The target is an (S)-ureidoglycine aminohydrolase cupin domain-containing protein from Pseudomonadota: MRRYRKDEPLDDLEHWPFDNKASDYVIVQGDPVASGRIDYVSPDGTARLGVWRCTEGVFDCNELGDELQTILQGRLILTLEGQAPIECIPGESIFTRKGQRVRWDIRETVVKLFHTSNLDVRA

The starting binder is a 122-residue nanobody: EVQVVESGGGLVQPGGSLRLSCAASGFTSSPINILMGWYRQAPGNQHERVAIINGALEADYPDSVKGRFTISRDNAKNTGYLQMNSLKSEDTAVYYCATIELPGSTGHKDYWGQGTQVTVSS

The predicted pose of the binder on its target:
């Protein structure tokens, strides 16, 4: 059993560059910097759970899995391609699906808890 | 540079045992960010996963080897092992270790060894 807190310790985050080819990251504005920690990976590798931190900026990416994400800190605006933007604040959760293209507009440095499933882990 | 090297293959009689080793080096990621798996390929077939283990030492197996094969790993050494018991002629294949680096919340990079031959013959 593992508990996550609004003030979750962030001392051990790794830098996660915007260079995953399949995610097709496009930096739209600013110089956002992402870091994170993986806390669990399913035995077959198709699911991951952890925390993510991202500084202010705007980027687009493809969702490579189905992701439930809870905002612990900060504020962002999410826009699914072709739809109206949604503002997300601490205590709220967002669910995105594999294959969606999403704009991330980080207004205040975000910390989120994520659980991603339906991932491809074989080449 | 990342390297993956298998060892421990050979010729064994049906009902016998072998232990394969997988030495992985050159990773900068934490062990929790690395999966280790064993795959096999017989001539004319696609490769089949026979075991996989996460950084928390939780393993998964297909029914064809469950109860006969055991995967383990030593996170401090980035070394994995496959204990194969009660070997059958249908286990004859080239066995590959694969390590799967998880560089973020999504994505993966796979590194494969060259393979080690396992032959089970009467």

Numbering is sequential along each chain, not an antibody scheme. The site combines target strands carrying Ile38, Val41, Arg48 and Phe114 with loops around Glu14 and Pro43, plus the tail from Leu119 to Ala123. The binder's CDR1 sits by target Glu14 and Ile38, CDR2 covers target Pro43, and CDR3 runs past target Arg48 to the tail. Nothing here is measured: all structures and outcomes are predictions. Each candidate is built on the best design so far, the incumbent, and every swap is in the binder.

Versus the starting design, the His108 to Lys variant is predicted to be a far weaker binder. This CDR3 histidine hydrogen-bonds to the backbone of target Asp120 and rests against Val121. The lysine variant has no reliable modelled placement, so what replaces those contacts is unknown.

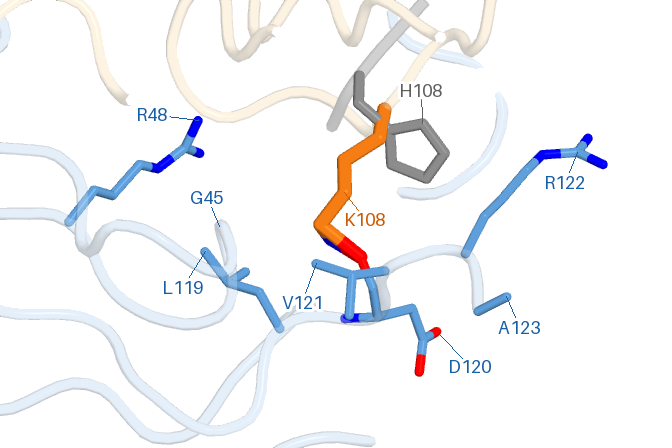
His108 to Lys near target Asp120 and Val121, with the old side chain gray, the new one orange and target residues blue. The close-ups each come from a single predicted structure, whose polar contacts are dashed; the text goes by what most predictions agree on, which may be fewer bonds.

Next is Asp60 to Arg in CDR2, whose predicted binding is about on par with the incumbent's. Aspartate only grazes target Pro43, while arginine lies against it. Binder Glu58 also gains a hydrogen bond to target Tyr40, and binder Ile100 settles onto target Val121. These extra contacts bring no clear advantage, so Asp60 stays.

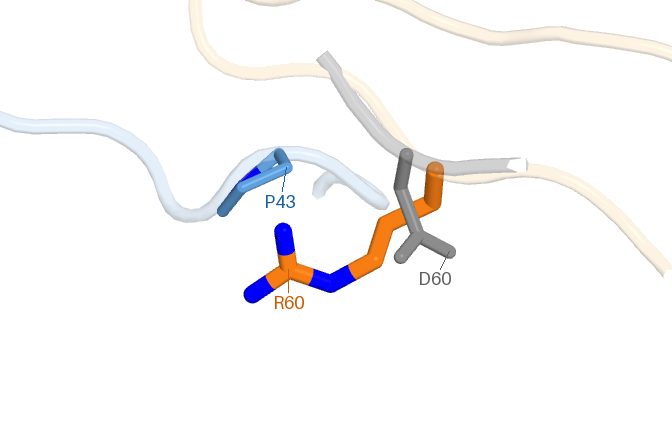
Asp60 to Arg beside target Pro43.

For Ser30 to Pro in CDR1, the computed verdict is a gain. Serine hardly reaches target Glu14, whereas the proline ring packs against it. Proline also restricts the backbone, which may help hold the loop in shape. This candidate becomes the incumbent.

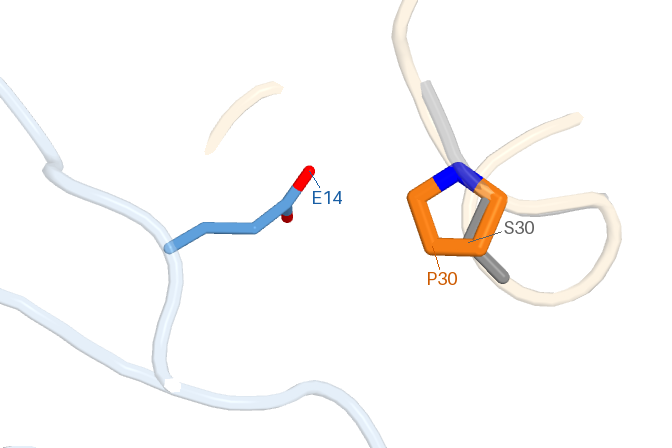
Ser30 to Pro beside target Glu14.

Against this Pro30 incumbent, His108 to Lys is predicted to bind more weakly. Lysine leans on target Asp120 but gives up histidine's hydrogen bond there and its packing with target Val121. Binder Thr106 also loses its backbone hydrogen bond to target Arg48, suggesting that the disturbance spreads along CDR3. His108 stays.

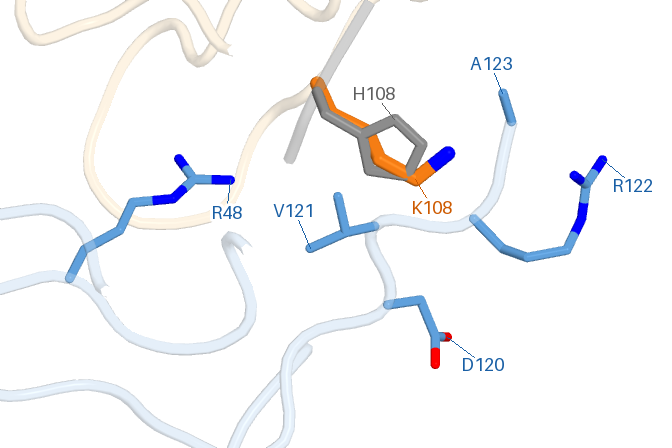
His108 to Lys with target Arg48, Asp120 and Val121.

Taking Ile32 to Tyr together with Gly107 to Thr, modelled binding is far weaker than the incumbent's. In the incumbent, Ile32 of CDR1 sits on target Ile38, and the Gly107 backbone in CDR3 hydrogen-bonds to target Arg48. The variant cannot be placed with confidence. Added bulk could be the trouble at either position, and neither swap is kept.

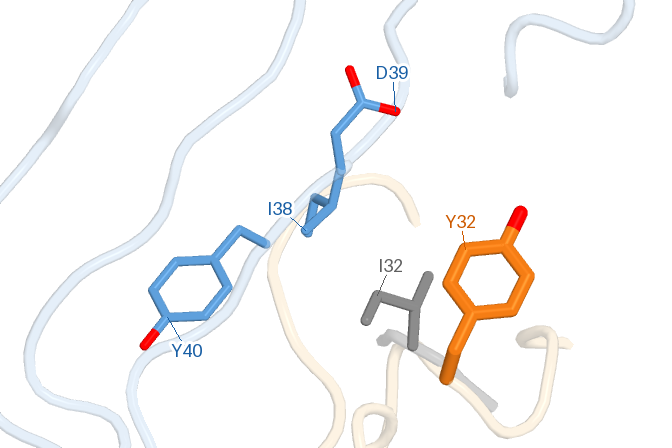
Ile32 to Tyr, overlaid on the earlier design's pose, near target Ile38, Asp39 and Tyr40.

For Ile100 to Val plus Gly104 to Leu, both in CDR3, the predicted verdict is a large loss. Ile100 only brushes target Val121, while the Gly104 backbone hydrogen-bonds to target Arg48. That makes the glycine swap the likelier culprit, though a double swap with no dependable structure cannot settle it. Both are dropped.

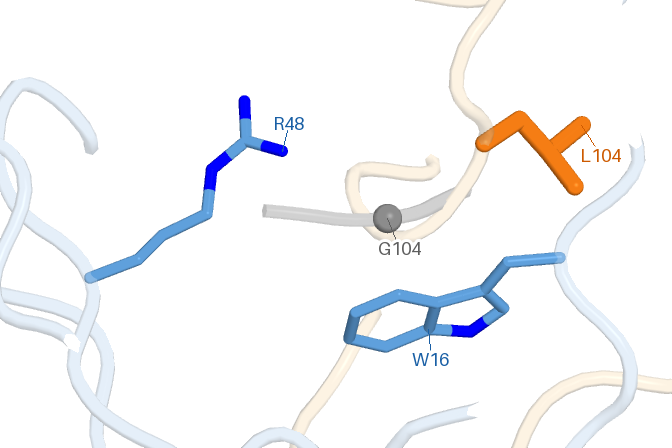
Gly104 to Leu, overlaid on the earlier design's pose, near target Trp16 and Arg48.

Compared with the incumbent, Ser105 to Ile with Asp110 to Tyr is expected to give a far weaker binder. In CDR3, Ser105 lies against target Phe114, and Asp110 skims target Arg122 and Ala123. No trustworthy complex emerges, so the contacts leave this result unexplained. The incumbent stands.

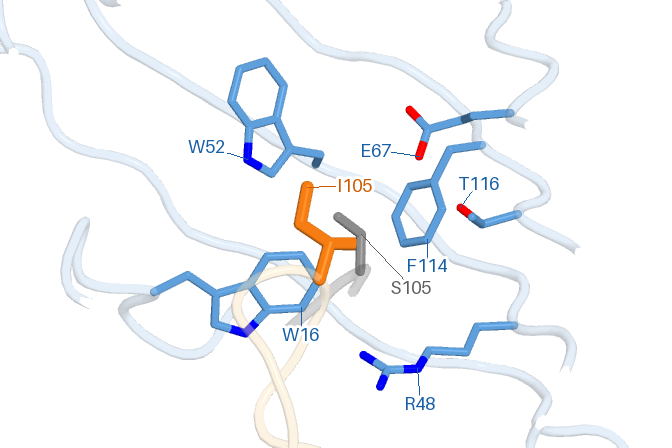
Ser105 to Ile among target Trp16, Trp52, Glu67 and Phe114.

With Gly104 to Pro alone, predicted binding falls far below the incumbent's. Glycine's backbone bonds to target Arg48, and the proline variant finds no convincing position. Glycine can adopt backbone angles that other residues resist, so this turn plausibly needs its flexibility or its small size. Gly104 stays.

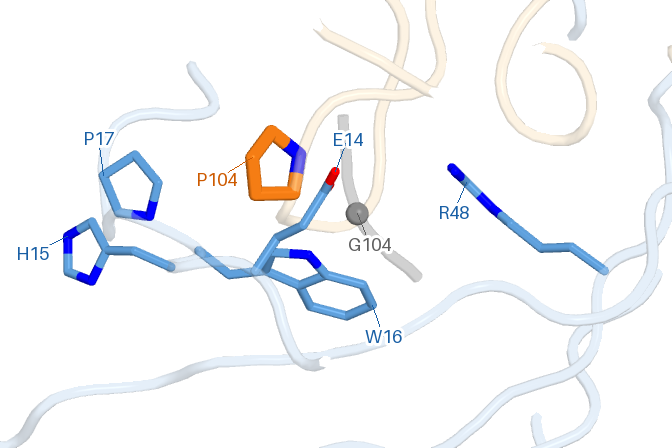
Gly104 to Pro near target Glu14, Trp16 and Arg48.

On Asn54 to Arg in CDR2, the computed verdict is a large loss. Asparagine hydrogen-bonds to the backbone of target Val41 and touches Pro43. Arginine may be too long for that close approach, although its own contacts cannot be reliably modelled. Asn54 is retained.

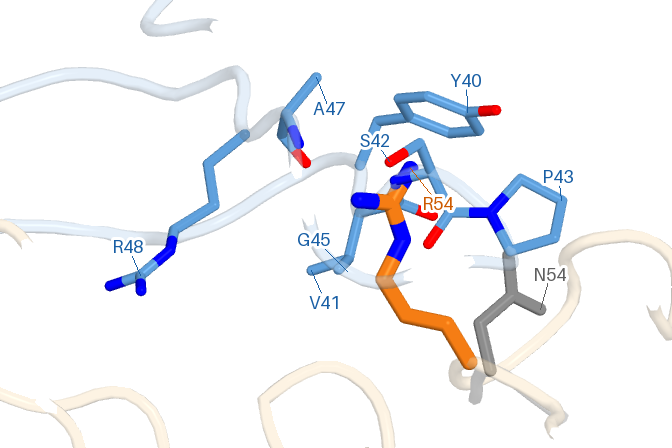
Asn54 to Arg, overlaid on the earlier design's pose, near target Val41, Ser42 and Pro43.

Versus the incumbent, Gly104 to Ile with Asp110 to Leu is predicted to bind far more weakly. The swaps alter a backbone partner of target Arg48 and a marginal contact with the target's tail, and the resulting pose is uncertain. Neither is isolated or kept, but the result fits the other replacements of Gly104.

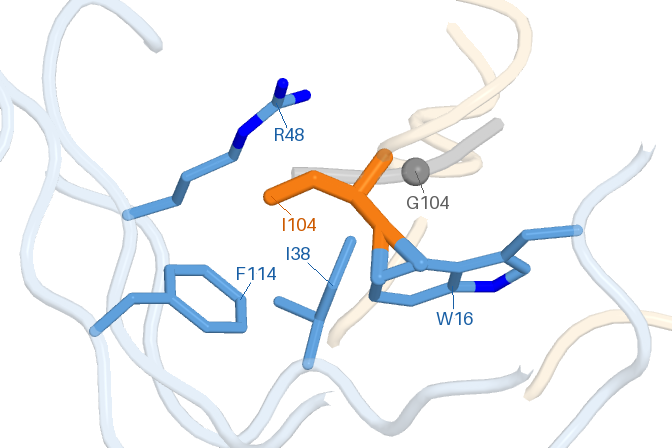
Gly104 to Ile among target Trp16, Ile38, Arg48 and Phe114.

Next is Pro103 to Lys in CDR3, whose modelled binding is far stronger than the incumbent's. Proline scarcely meets target Trp16, whereas lysine forms a salt bridge with target Glu14. That charge pairing is the likely main benefit. Binder Ser29 also gains a hydrogen bond to the same glutamate, and binder Leu35 and Leu102 pick up target Gly45 and Ile38, respectively. Binder Asn54 loses its packing with target Pro43, as does binder His108 with target Val121. Lys103 is carried forward.

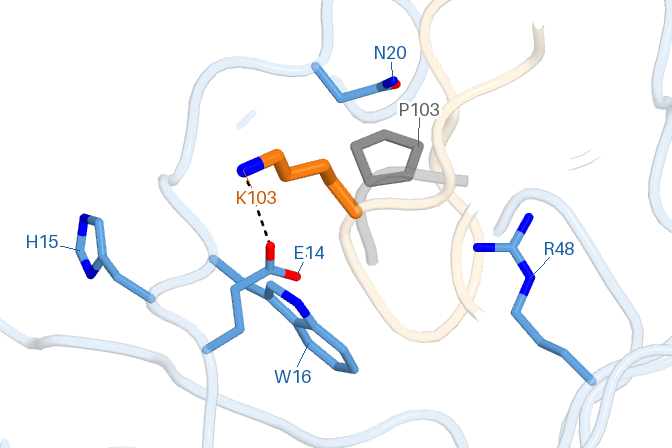
Pro103 to Lys near target Glu14, His15 and Trp16.

For Ser105 to Pro plus Asp110 to Phe, the predicted verdict is a gain. Proline gives up serine's hydrogen bond to target Glu67 but adds packing with target Trp16 and Trp52, keeping the Phe114 contact and the backbone hydrogen bond to Thr116. Phenylalanine lies along target Val121, Arg122 and Ala123, where aspartate only grazed Arg122.

Binder Asn54 and His108 regain their packing and Lys103 meets target Trp16, though His108 loses its bond to target Asp120. Both swaps plausibly bury more nonpolar surface, but neither can be credited alone. The pair joins the incumbent.

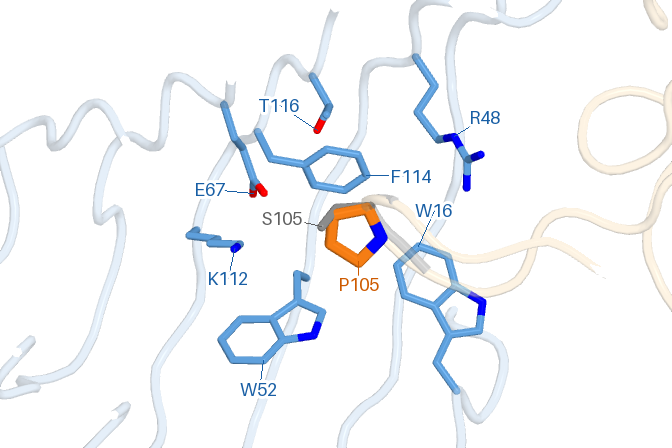
Ser105 to Pro among target Trp16, Trp52, Phe114 and Thr116.

Against that incumbent, Asn33 to Tyr in CDR1 is expected to be the weaker binder. Tyrosine still rests on target Ile38 and bonds to its backbone, but asparagine's hydrogen bond to target Glu14 disappears, along with the one from binder Ser29. Binder Ile32 and Lys103 also slip off target Ile38 and Trp16, respectively. The large ring seems to unsettle this network, so Asn33 stays.

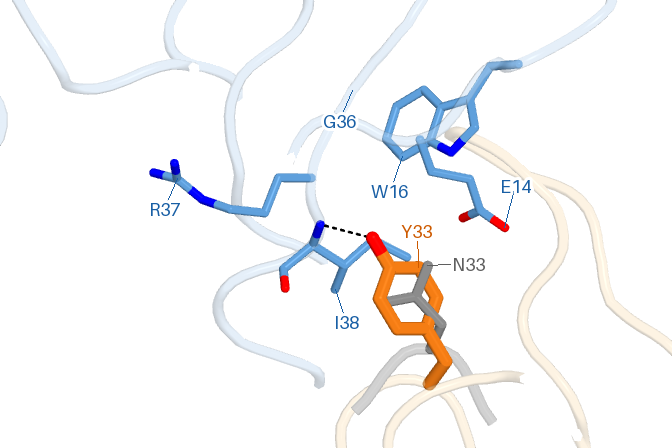
Asn33 to Tyr near target Glu14, Trp16 and Ile38.

With Leu35 to Val in CDR1, computed binding is weaker than the incumbent's. Leucine reaches target Val41 and Gly45, while valine only just touches Val41. Among nearby shifts, binder Asn54 moves its packing from target Pro43 to Val41, and binder Ile100 leaves target Val121. Valine is probably too short here, and Leu35 stays.

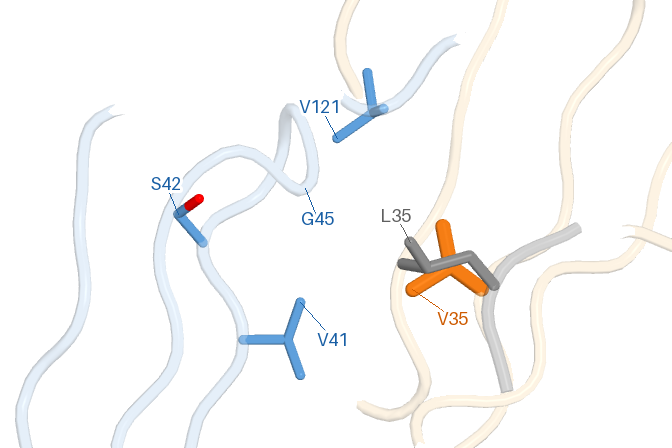
Leu35 to Val near target Val41 and Gly45.

On Thr106 to Glu in CDR3, the predicted verdict is roughly neutral. Glutamate keeps the backbone bond to target Arg48 and the packing with Leu64 and Leu119. It adds contacts with target Glu63 and Thr116 and a hydrogen bond to the Leu64 backbone. However, its negative charge sits near target Glu63 and Glu67, and packing on target Pro43 and Val121 thins. These effects may cancel, and Thr106 stays.

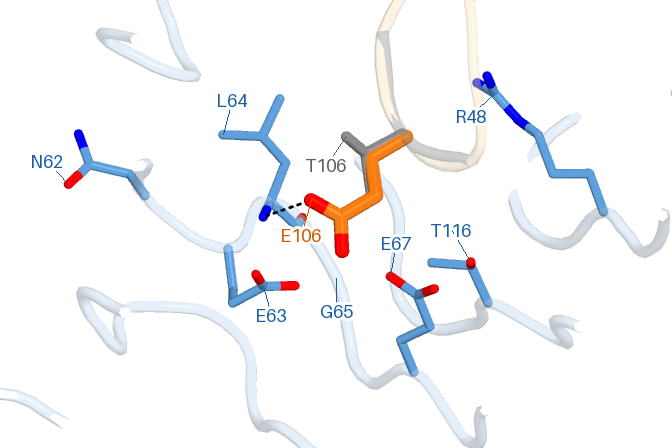
Thr106 to Glu among target Arg48, Glu63, Leu64 and Glu67.

Versus the incumbent, Phe110 to Trp is predicted to bind more weakly. Both rings cover target Val121, Arg122 and Ala123, but with tryptophan, binder Ile100 and His108 lose their packing against Val121. The bigger ring may displace its neighbors, and Phe110 stays.

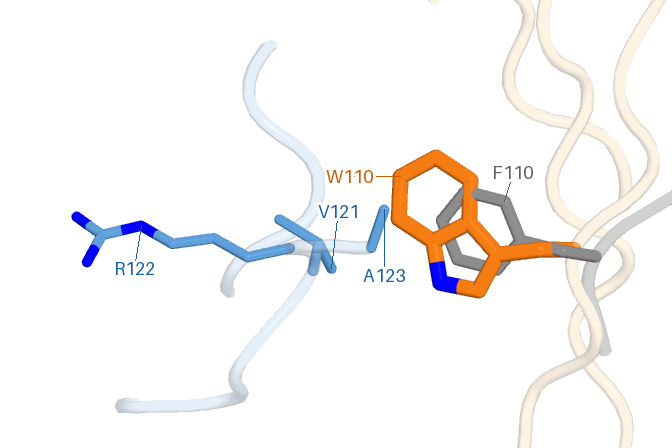
Phe110 to Trp beside target Val121, Arg122 and Ala123.

The best design overall carries Pro30, Lys103, Pro105 and Phe110, has a confidently modelled interface, and is predicted to bind far better than the start: EVQVVESGGGLVQPGGSLRLSCAASGFTSPPINILMGWYRQAPGNQHERVAIINGALEADYPDSVKGRFTISRDNAKNTGYLQMNSLKSEDTAVYYCATIELKGPTGHKFYWGQGTQVTVSS

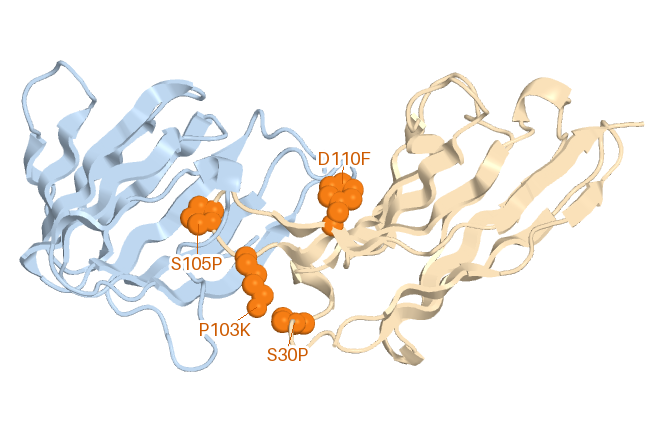
The whole final complex, with the target pale blue, the binder pale orange and side chains that differ from the start as orange spheres.

The predictions favor a binder that meets target Glu14 with a lysine at 103, backed by hydrogen bonds from Ser29 and Asn33, with proline nearby at 30. The CDR3 backbone at 104, 106 and 107 should hold target Arg48, with glycine kept at 104. As a pair, Pro105 suits the target's aromatic cluster and Phe110 its tail, alongside binder His108. Around target Val41, the preference is for leucine's reach at 35 and asparagine's short amide at 54.

The same predictions argue against replacing Gly104, shortening Leu35, or using lysine at 108, arginine at 54, tyrosine at 33 or tryptophan at 110. Extra contacts alone, as with Arg60 or Glu106, bring no clear predicted gain.